An antibody Fv against a DUF4174 protein from Maribacter

The target is a DUF4174 domain-containing protein from Maribacter, and the sequence used may represent one domain of it. The binding site consists mostly of loops, with helices and strand residues completing the surface.

Target sequence: MRLSKIISTIILLTIAPMLYGQNITDYQWKNRLVFLVDDTIETPAMRSQLKSFLKQADALEDREILIIQLTPKEVVVYKRAKSKLSPDATYHHLSISKGFKGVLLVGKDGGVKLNRTFDVQPEVIFSLIDGMPMRKSELKKTKGNK

Starting Fv: VH: EVQLVESGGGLVQPGGSLRLSCAASGFTFSDSQFSWVRQAPGKGLEWVSVIQVVGSTKYADSVKGRFTISRHNSKNTLYLQMNSLRAEDTAVYYCARPGEGEIVWGQGTTVTVSS VL: DIVMTQSPSFLSASVGDRVTITCRASQGIFEFVAWYQQKPGKAPKLLIYAGDNLQSGVPSRFSGSGSGTEFTLTISSLQPEDFATYYCQQQYNYEVMTFGQGTKLEIK

The two are predicted to dock like this:
């Protein structure tokens, strides 16, 4: 009876995440998302693009950006274990065409702000974010003692 | 400076057609989604249509099948083709660019559908 | 679809008053609501986004609160320039710009 309840509880907990899956809306109003999309996470283009962003770690953190590698087989949030995000659900949600290889920026509101093929300079992403009203408001809060 | 300027409004008879334009400047047009929002005289704001960065579109039920949103990225212009116009389509039409916490609005263009 | 319901439809107040406007969502949307001010002949102006975030350049007398399905815009000390129509807008589904019906705030 106690073992059966523990098994049922564990199964329910594991089934519940699998049934609903993690959704990119879980990041809405928390982070900006930069998706790096390719056939696998090991392609030369993926590695090169990821490396260019990682050289700008402070700029990523300042803008609350999470880097997410998206392939048909897996979704990996950089510096974490594999994500609970479903590849198929994420492709569908972001309207990503089959075979697309490139970069998407998803804003804090959950909308796609940029969709371009590799290679995208990180400064393009940062300038786009810095031009948004929310980013300007964030910067004013940081400088609150004027 | 980010600007959205609507044009193409006017007086039209029921069953007629109009094409609204929205000229954009001060940002990369091809990297933006856009919406049309309308406001009938003395009424609230009503969402009409959206076109996303990847070109996919959605419409309010009240205009589906009659209105078509489109964009011309090299001209930095958003369009709303309105066919089979009805009296209830009378409104000020705004083009809108959603940011992350703000909608950037144009000044609006007035469409009047009357005999 | 998410429906936003505002109350009251009309509000009469004096300069210096504290004013409260309420918005209810037809489903849970976390804190994801915006508040807009609109004056006659003008496009709406953003005041508050994502629940309680004050837009740059908006006076601190404006504040937003609430979560789930019930949200409130508060003006702590009403000024002459605050007489306008106010709209809530859901920010949960980014593809659709659903607004409340509006609250017209008039000077007494």
């Amino acid at each position: 009876m106690r073992l059966s309840k523990i098994i049922s509880t564990i199964i329910l907990l594991t089934i519940a995440p699998m049934l609903y899956g993690q959704n990119i809306t879980d990041y809405q109003w928390k982070n900006r998302l930069v998706f790096l999309v390719d056939d696998t996470i090991e392609t030369p283009a993926m590695r090169s693009q990821l490396k260019s962003f990682l050289k700008q770690a402070d700029a990523l953190e300042d803008r609350e950006i999470l880097i997410i590698q998206l392939t048909p087989k897996e979704v990996v949030v950089y510096k974490r274990a594999k994500s609970k995000l479903s590849p198929d659900a994420t492709y569908h949600h972001l309207s990503i065409s089959k075979g697309f290889k490139g970069v998407l920026l998803v804003g804090k509101d959950g909308g796609v702000k940029l969709n371009r093929t590799f290679d995208v300079q990180p400064e393009v992403i940062f300038s786009l974010i810095d031009g948004m009203p929310m980013r300007k408001s964030e910067l004013k809060k940081t400088k609150g003692n004027k | 400076e980010v600007q959205l300027v609507e044009s193409g409004g006017g007086l039209v008879q029921p069953g007629g057609s109009l094409r609204l334009s929205c000229a954009a400047s001060g940002f990369t047009f091809s990297d933006s989604q856009f919406s049309w929002v309308r406001q009938a005289p003395g009424k609230g704001l009503e969402w009409v249509s959206v076109i996303q960065v990847v070109g996919s579109t959605k419409y309010a039920d009240s205009v589906k099948g009659r209105f078509t949103i489109s964009r011309h990225n090299s001209k930095n212009t958003l369009y709303l083709q309105m066919n089979s116009l009805r009296a209830e389509d009378t409104a000020v039409y705004y083009c809108a660019r959603p940011g992350e916490g703000e909608i950037v609005w144009g000044q609006g263009t007035t469409v009047t559908v009357s005999s | 679809d998410i429906v936003m319901t505002q109350s009251p439809s009309f509000l009469s107040a004096s300069v210096g008053d504290r004013v409260t406007i309420t918005c209810r969502a037809s489903q849970g949307i976390f804190e994801f609501v915006a508040w807009y001010q609109q004056k006659p002949g003008k496009a709406p102006k953003l005041l508050i986004y994502a629940g309680d975030n004050l837009q740059s350049g908006v006076p601190s007398r404006f504040s937003g609160s609430g979560s789930g399905t019930e949200f409130t815009l508060t003006i702590s000390s009403l000024q002459p320039e605050d007489f306008a129509t106010y709209y809530c807008q859901q920010q949960y589904n980014y593809e659709v710009m659903t607004f409340g019906q509006g609250t017209k705030l008039e000077i007494k």

At the outset, VL meets target Q28 and W29, VH lies against target V112 through R116, and both chains reach the target loop at G107 to G111 and the segment from M132 to M134. Binder residues carry the label VH or VL and are numbered sequentially along each chain. All structures and binding effects described here are computed predictions, not measurements. Each design is made from, and compared with, the best one so far, called the template.

The first design combines VH T28N in CDR-H1 with VL N53L in CDR-L2. The threonine only grazes target R116, and the asparagine has no consistent partner. The variant is predicted to be strongly affinity-lowering. No reliable bound arrangement emerges, and the sparse original contacts explain neither the loss nor which substitution causes it.

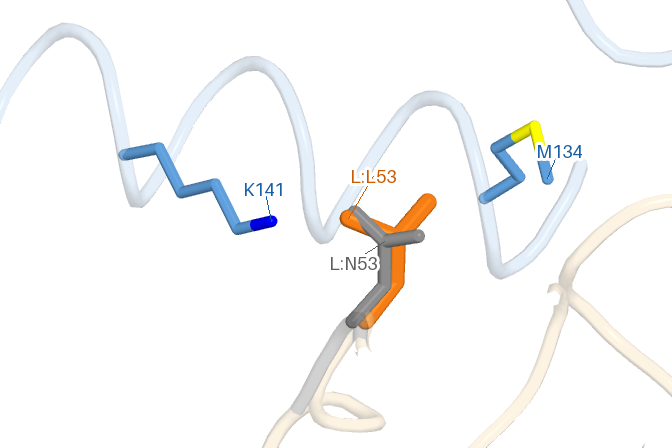
VL N53L overlaid on the template's pose near target M134 and K141, with the old side chain gray, the new one orange and target residues blue. Here and below, any dashes link polar atoms that lie close in one sampled model; the text goes by what most predictions agree on, which may be fewer bonds.

The second design pairs VL F32Q in CDR-L1 with VL Q91I in CDR-L3. Both original residues lie against target W29; the phenylalanine also contacts target Q28, to which the glutamine makes a backbone hydrogen bond. The predicted consequence is greatly weakened binding. The complex cannot be modelled with confidence. Disturbing two neighbors of the tryptophan is a plausible cause, though their effects cannot be separated.

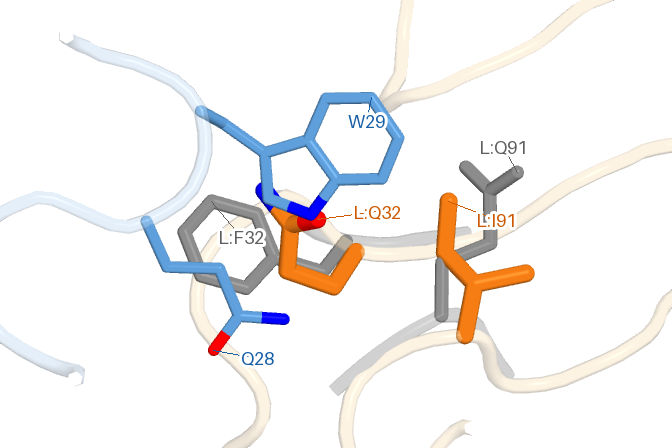
VL F32Q and Q91I overlaid on the template's pose, with target Q28 and W29.

Next, VH G101Q in CDR-H3 accompanies the framework substitution VL Y49F. The glycine lightly touches target W29 and M134, and the tyrosine rests on that methionine. For predicted binding, the pair is highly detrimental. The model finds no dependable placement. A glutamine may crowd the space beside the glycine, or the tyrosine hydroxyl may matter, but neither change is tested alone.

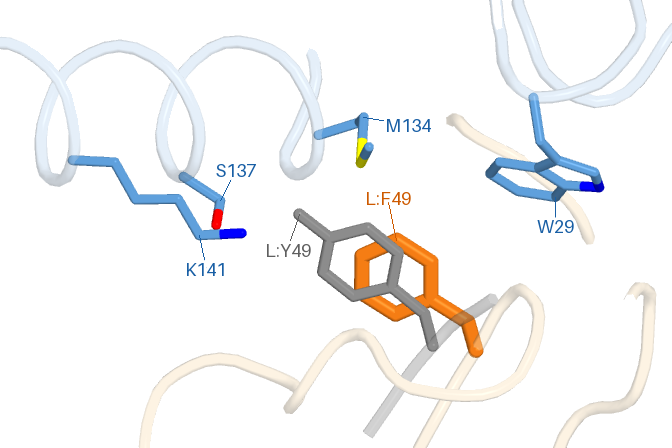
VL Y49F with target W29, M134, S137 and K141.

VL F30K replaces a CDR-L1 phenylalanine that has no stable contact with the target. This variant is predicted to be affinity-enhancing and becomes the template. The lysine brushes target T25, and VH V53 gains contact with target K113. A flexible cation probably suits this polar edge, which includes the acidic target D26, better than an unengaged aromatic ring.

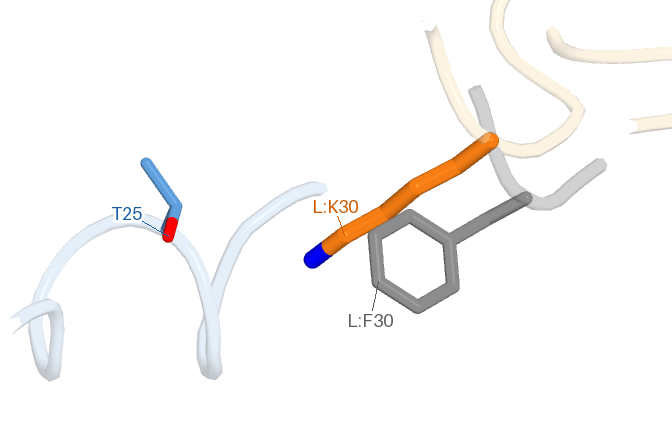
VL F30K with target T25.

VL A50V enlarges a CDR-L2 alanine that sits against target W29. The computed consequence is preserved binding, and the template keeps alanine. Valine meets the same tryptophan, which gains a backbone hydrogen bond from VL Q91 but loses contact with VL Y49. These changes may offset each other.

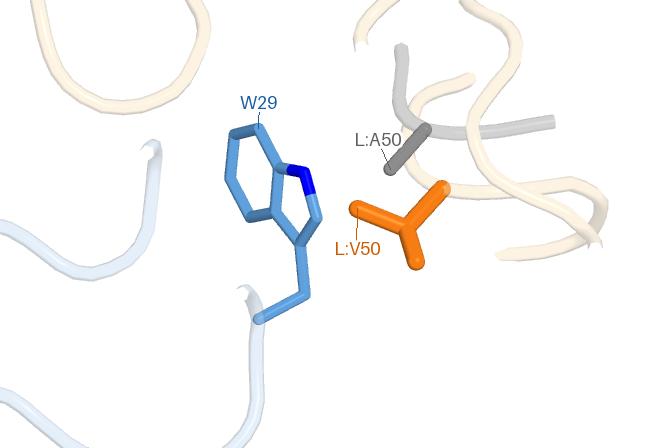
VL A50V with target W29.

VH E102W alters a CDR-H3 glutamate that rests on target P133. For binding, the substitution is predicted to be detrimental, and it is dropped. Tryptophan finds no lasting contact, although VL Y94 gains a hydrogen bond to the backbone of target H93. Aromatic rings often stack on proline, but this one apparently cannot take up the glutamate's position.

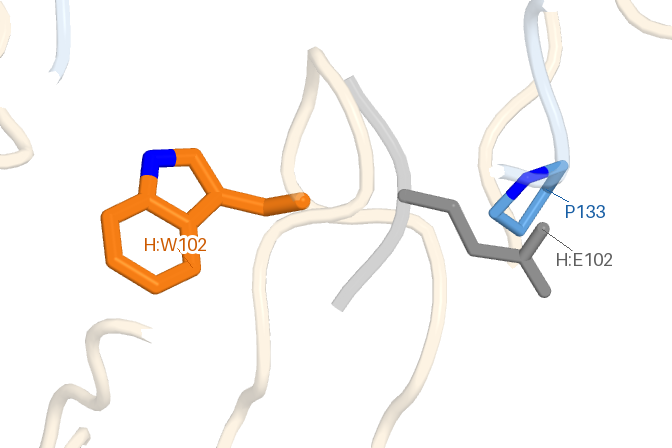
VH E102W with target P133.

The seventh design joins VH G99Y in CDR-H3 to VL L92 in CDR-L3, through the substitution VL Y92L. The original residues make backbone hydrogen bonds, the glycine to target K113 and the tyrosine to target Q28. The variant is computed to be affinity-enhancing, and both substitutions enter the template.

VH Y99 now lies against target K113, M132 and P133 in place of the glycine's hydrogen bond. VL L92 keeps the bond to target Q28 and adds contact with target T25, whose backbone accepts a hydrogen bond from VL K30. VH E100 gains backbone hydrogen bonds with target D109 and M134 while losing its packing against target R32. Covering the methionine and proline with a ring is a reasonable source of the gain, but the leucine may contribute as well.

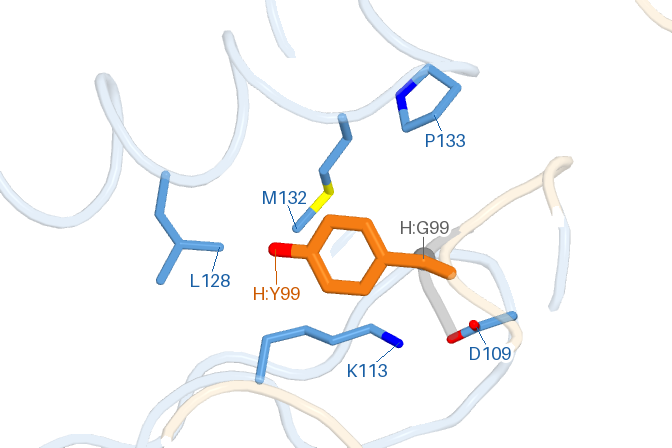
VH G99Y with target D109, K113, L128, M132 and P133.

VH E102D shortens the glutamate on target P133 by one methylene and keeps its charge. The expected consequence is weakened binding, so glutamate stays. Aspartate still reaches the proline, but VH Y99 loses target K113, and VH E100 loses its backbone bond with target M134. New contacts of VH D31 with target L114 and VH E100 with target R32 seem not to compensate. Together with the tryptophan result, this suggests that glutamate's length and shape help seat CDR-H3.

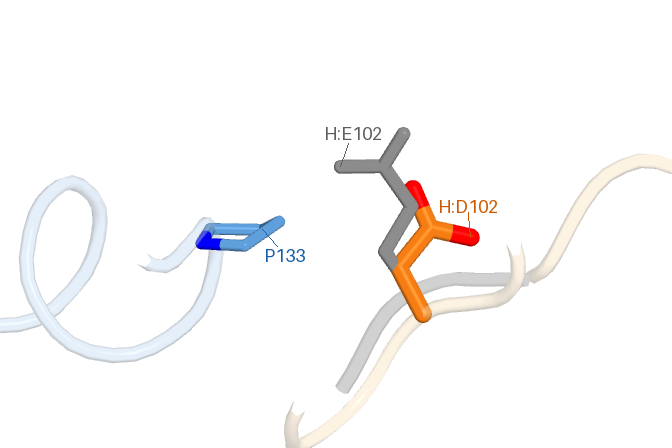
VH E102D with target P133.

VL A50I returns to the alanine beside target W29. For modelled binding, the substitution is beneficial, and it is carried forward. Isoleucine keeps the tryptophan contact while VH E100 changes partners. That glutamate gains contact with target K113 and a hydrogen bond to the backbone of target D109, despite nearing the aspartate's like charge. It gives up a salt bridge with target R32 and packing against target K108 and M134. Since valine is neutral here, isoleucine's extra carbon may fill the space more fully, though the gain could also arise through the shift in CDR-H3.

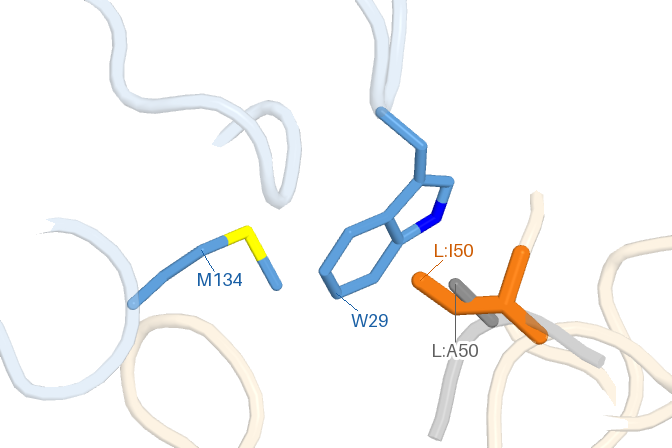
VL A50I with target W29 and M134.

The tenth design combines VH E100K with VL L92S. The glutamate forms a salt bridge with target K113, contacts target G107 and M132, and hydrogen-bonds to the backbones of target K108, D109 and M134. The leucine touches target T25 and bonds through its backbone to target Q28. The variant is predicted to be severely affinity-lowering and is set aside. It yields no trustworthy structure of the complex. Charge reversal beside a lysine and backbone hydrogen-bond donors is a likely cause, but losing the leucine may add to it.

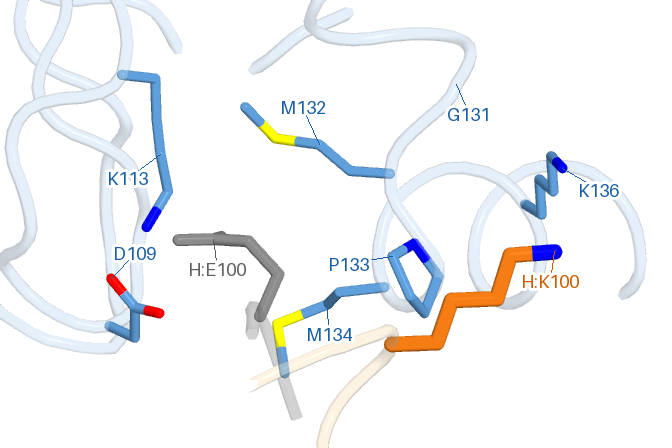
VH E100K overlaid on the template's pose, with target D109, K113, G131 to M134, and K136.

VH D31G removes a CDR-H1 side chain that, in this template, only skims target V112, K113 and L128. The predicted consequence is essentially unchanged binding, and the template stands. Glycine remains in light contact with the first two, suggesting that the aspartate adds little at this stage.

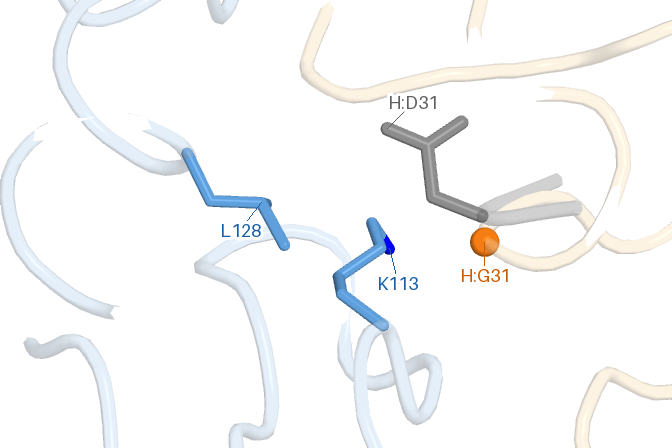
VH D31G with target K113 and L128.

VL G51A adds a methyl group at a CDR-L2 position with no persistent target contact. For binding, it is computed to be strongly detrimental, and glycine is retained. Alanine makes no steady contact either, yet VH E100 loses packing and a hydrogen bond at target D109 and returns to target R32 and K108. VH D31 forms a salt bridge with target R116. Direct contacts do not explain so large a loss; glycine may permit a backbone conformation that positions neighboring VL I50.

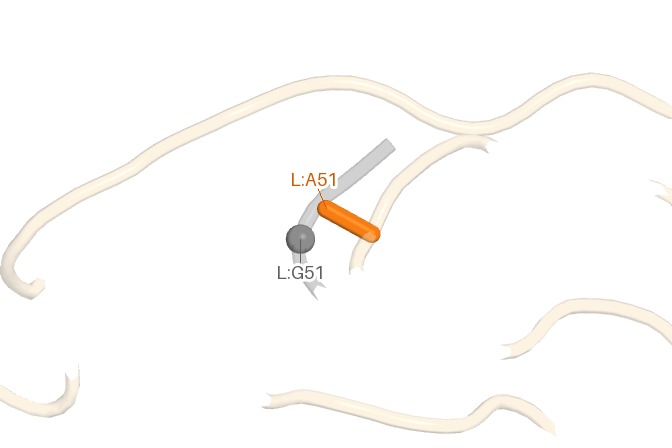
VL G51A, with no target residue near enough to be drawn.

VL Y94F removes the hydroxyl from a CDR-L3 tyrosine lying over target G110 and G111. The variant is predicted to be affinity-preserving and is not adopted. Phenylalanine covers both glycines and also touches target D109. The flat ring, suited to the exposed backbone of glycines, appears to matter more than the hydroxyl.

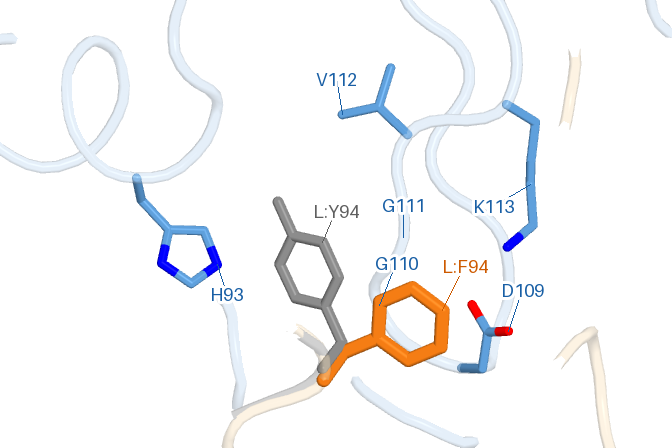
VL Y94F with target H93 and D109 to K113.

VH S56V changes a CDR-H2 serine in marginal contact with target S95. The modelled consequence is preserved binding, and serine stays. Valine's contact is just as slight, so the added nonpolar surface probably finds little to cover.

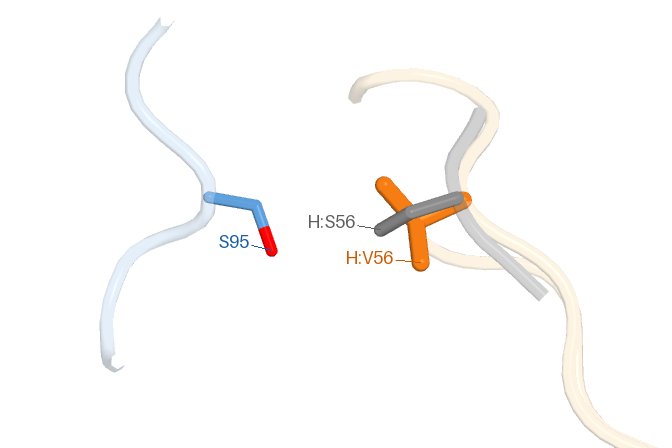
VH S56V with target S95.

VH P98R replaces a CDR-H3 proline that just reaches target D109. For predicted binding, the substitution is very detrimental, and it is discarded. Arginine also only grazes the aspartate, forming no salt bridge. VH V54 gains contact with target V112, but VH Y99 loses target K113, and VH E100 loses target G107 and its hydrogen bond to the target D109 backbone. Proline's rigidity probably helps hold these two loop neighbors in place.

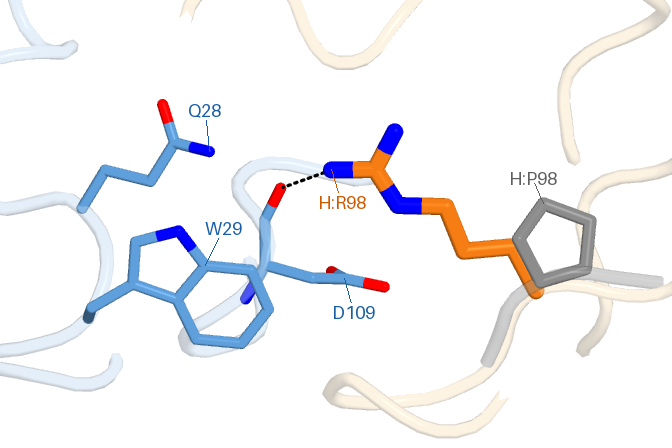
VH P98R with target Q28, W29 and D109.

The best design overall carries VH G99Y with VL F30K, A50I and Y92L. It is predicted to bind far better than the starting Fv, and its interface is modelled with confidence.

Final Fv: VH: EVQLVESGGGLVQPGGSLRLSCAASGFTFSDSQFSWVRQAPGKGLEWVSVIQVVGSTKYADSVKGRFTISRHNSKNTLYLQMNSLRAEDTAVYYCARPYEGEIVWGQGTTVTVSS VL: DIVMTQSPSFLSASVGDRVTITCRASQGIKEFVAWYQQKPGKAPKLLIYIGDNLQSGVPSRFSGSGSGTEFTLTISSLQPEDFATYYCQQQLNYEVMTFGQGTKLEIK

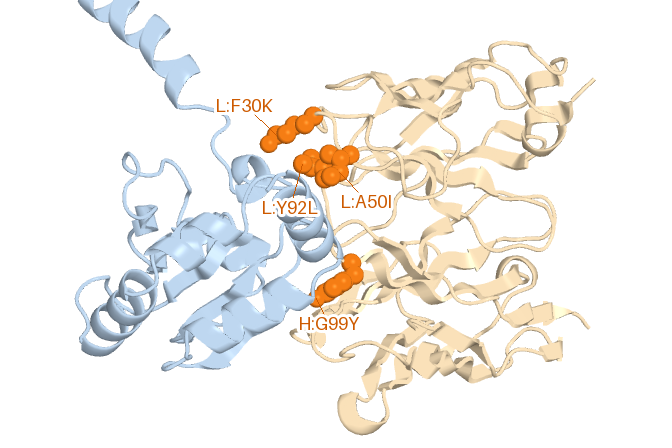
The final complex, with the target pale blue, the binder pale orange and side chains that differ from the start as orange spheres.

The predictions favor an interface centered on CDR-H3: glutamate at VH 100 to engage target K113 and the backbone of target K108 and D109, tyrosine at VH 99 over target M132 and P133, and glutamate at VH 102 beside that proline. Around target W29, they favor isoleucine at VL 50 alongside the original VL F32 and Q91. At the nearby edge, VL K30 forms a salt bridge with target D26 in the final model, and VL L92, introduced together with VH Y99, covers target T25. Either tyrosine or phenylalanine serves at VL 94, while VH 31 and VH 56 tolerate the substitutions tried.

The predictions disfavor a shorter or much bulkier side chain at VH 102, as well as the paired changes that reverse the charge at VH 100 or replace VL F32 and Q91. They also favor keeping VH P98 and VL G51, which hardly meet the target but may shape the loops that do.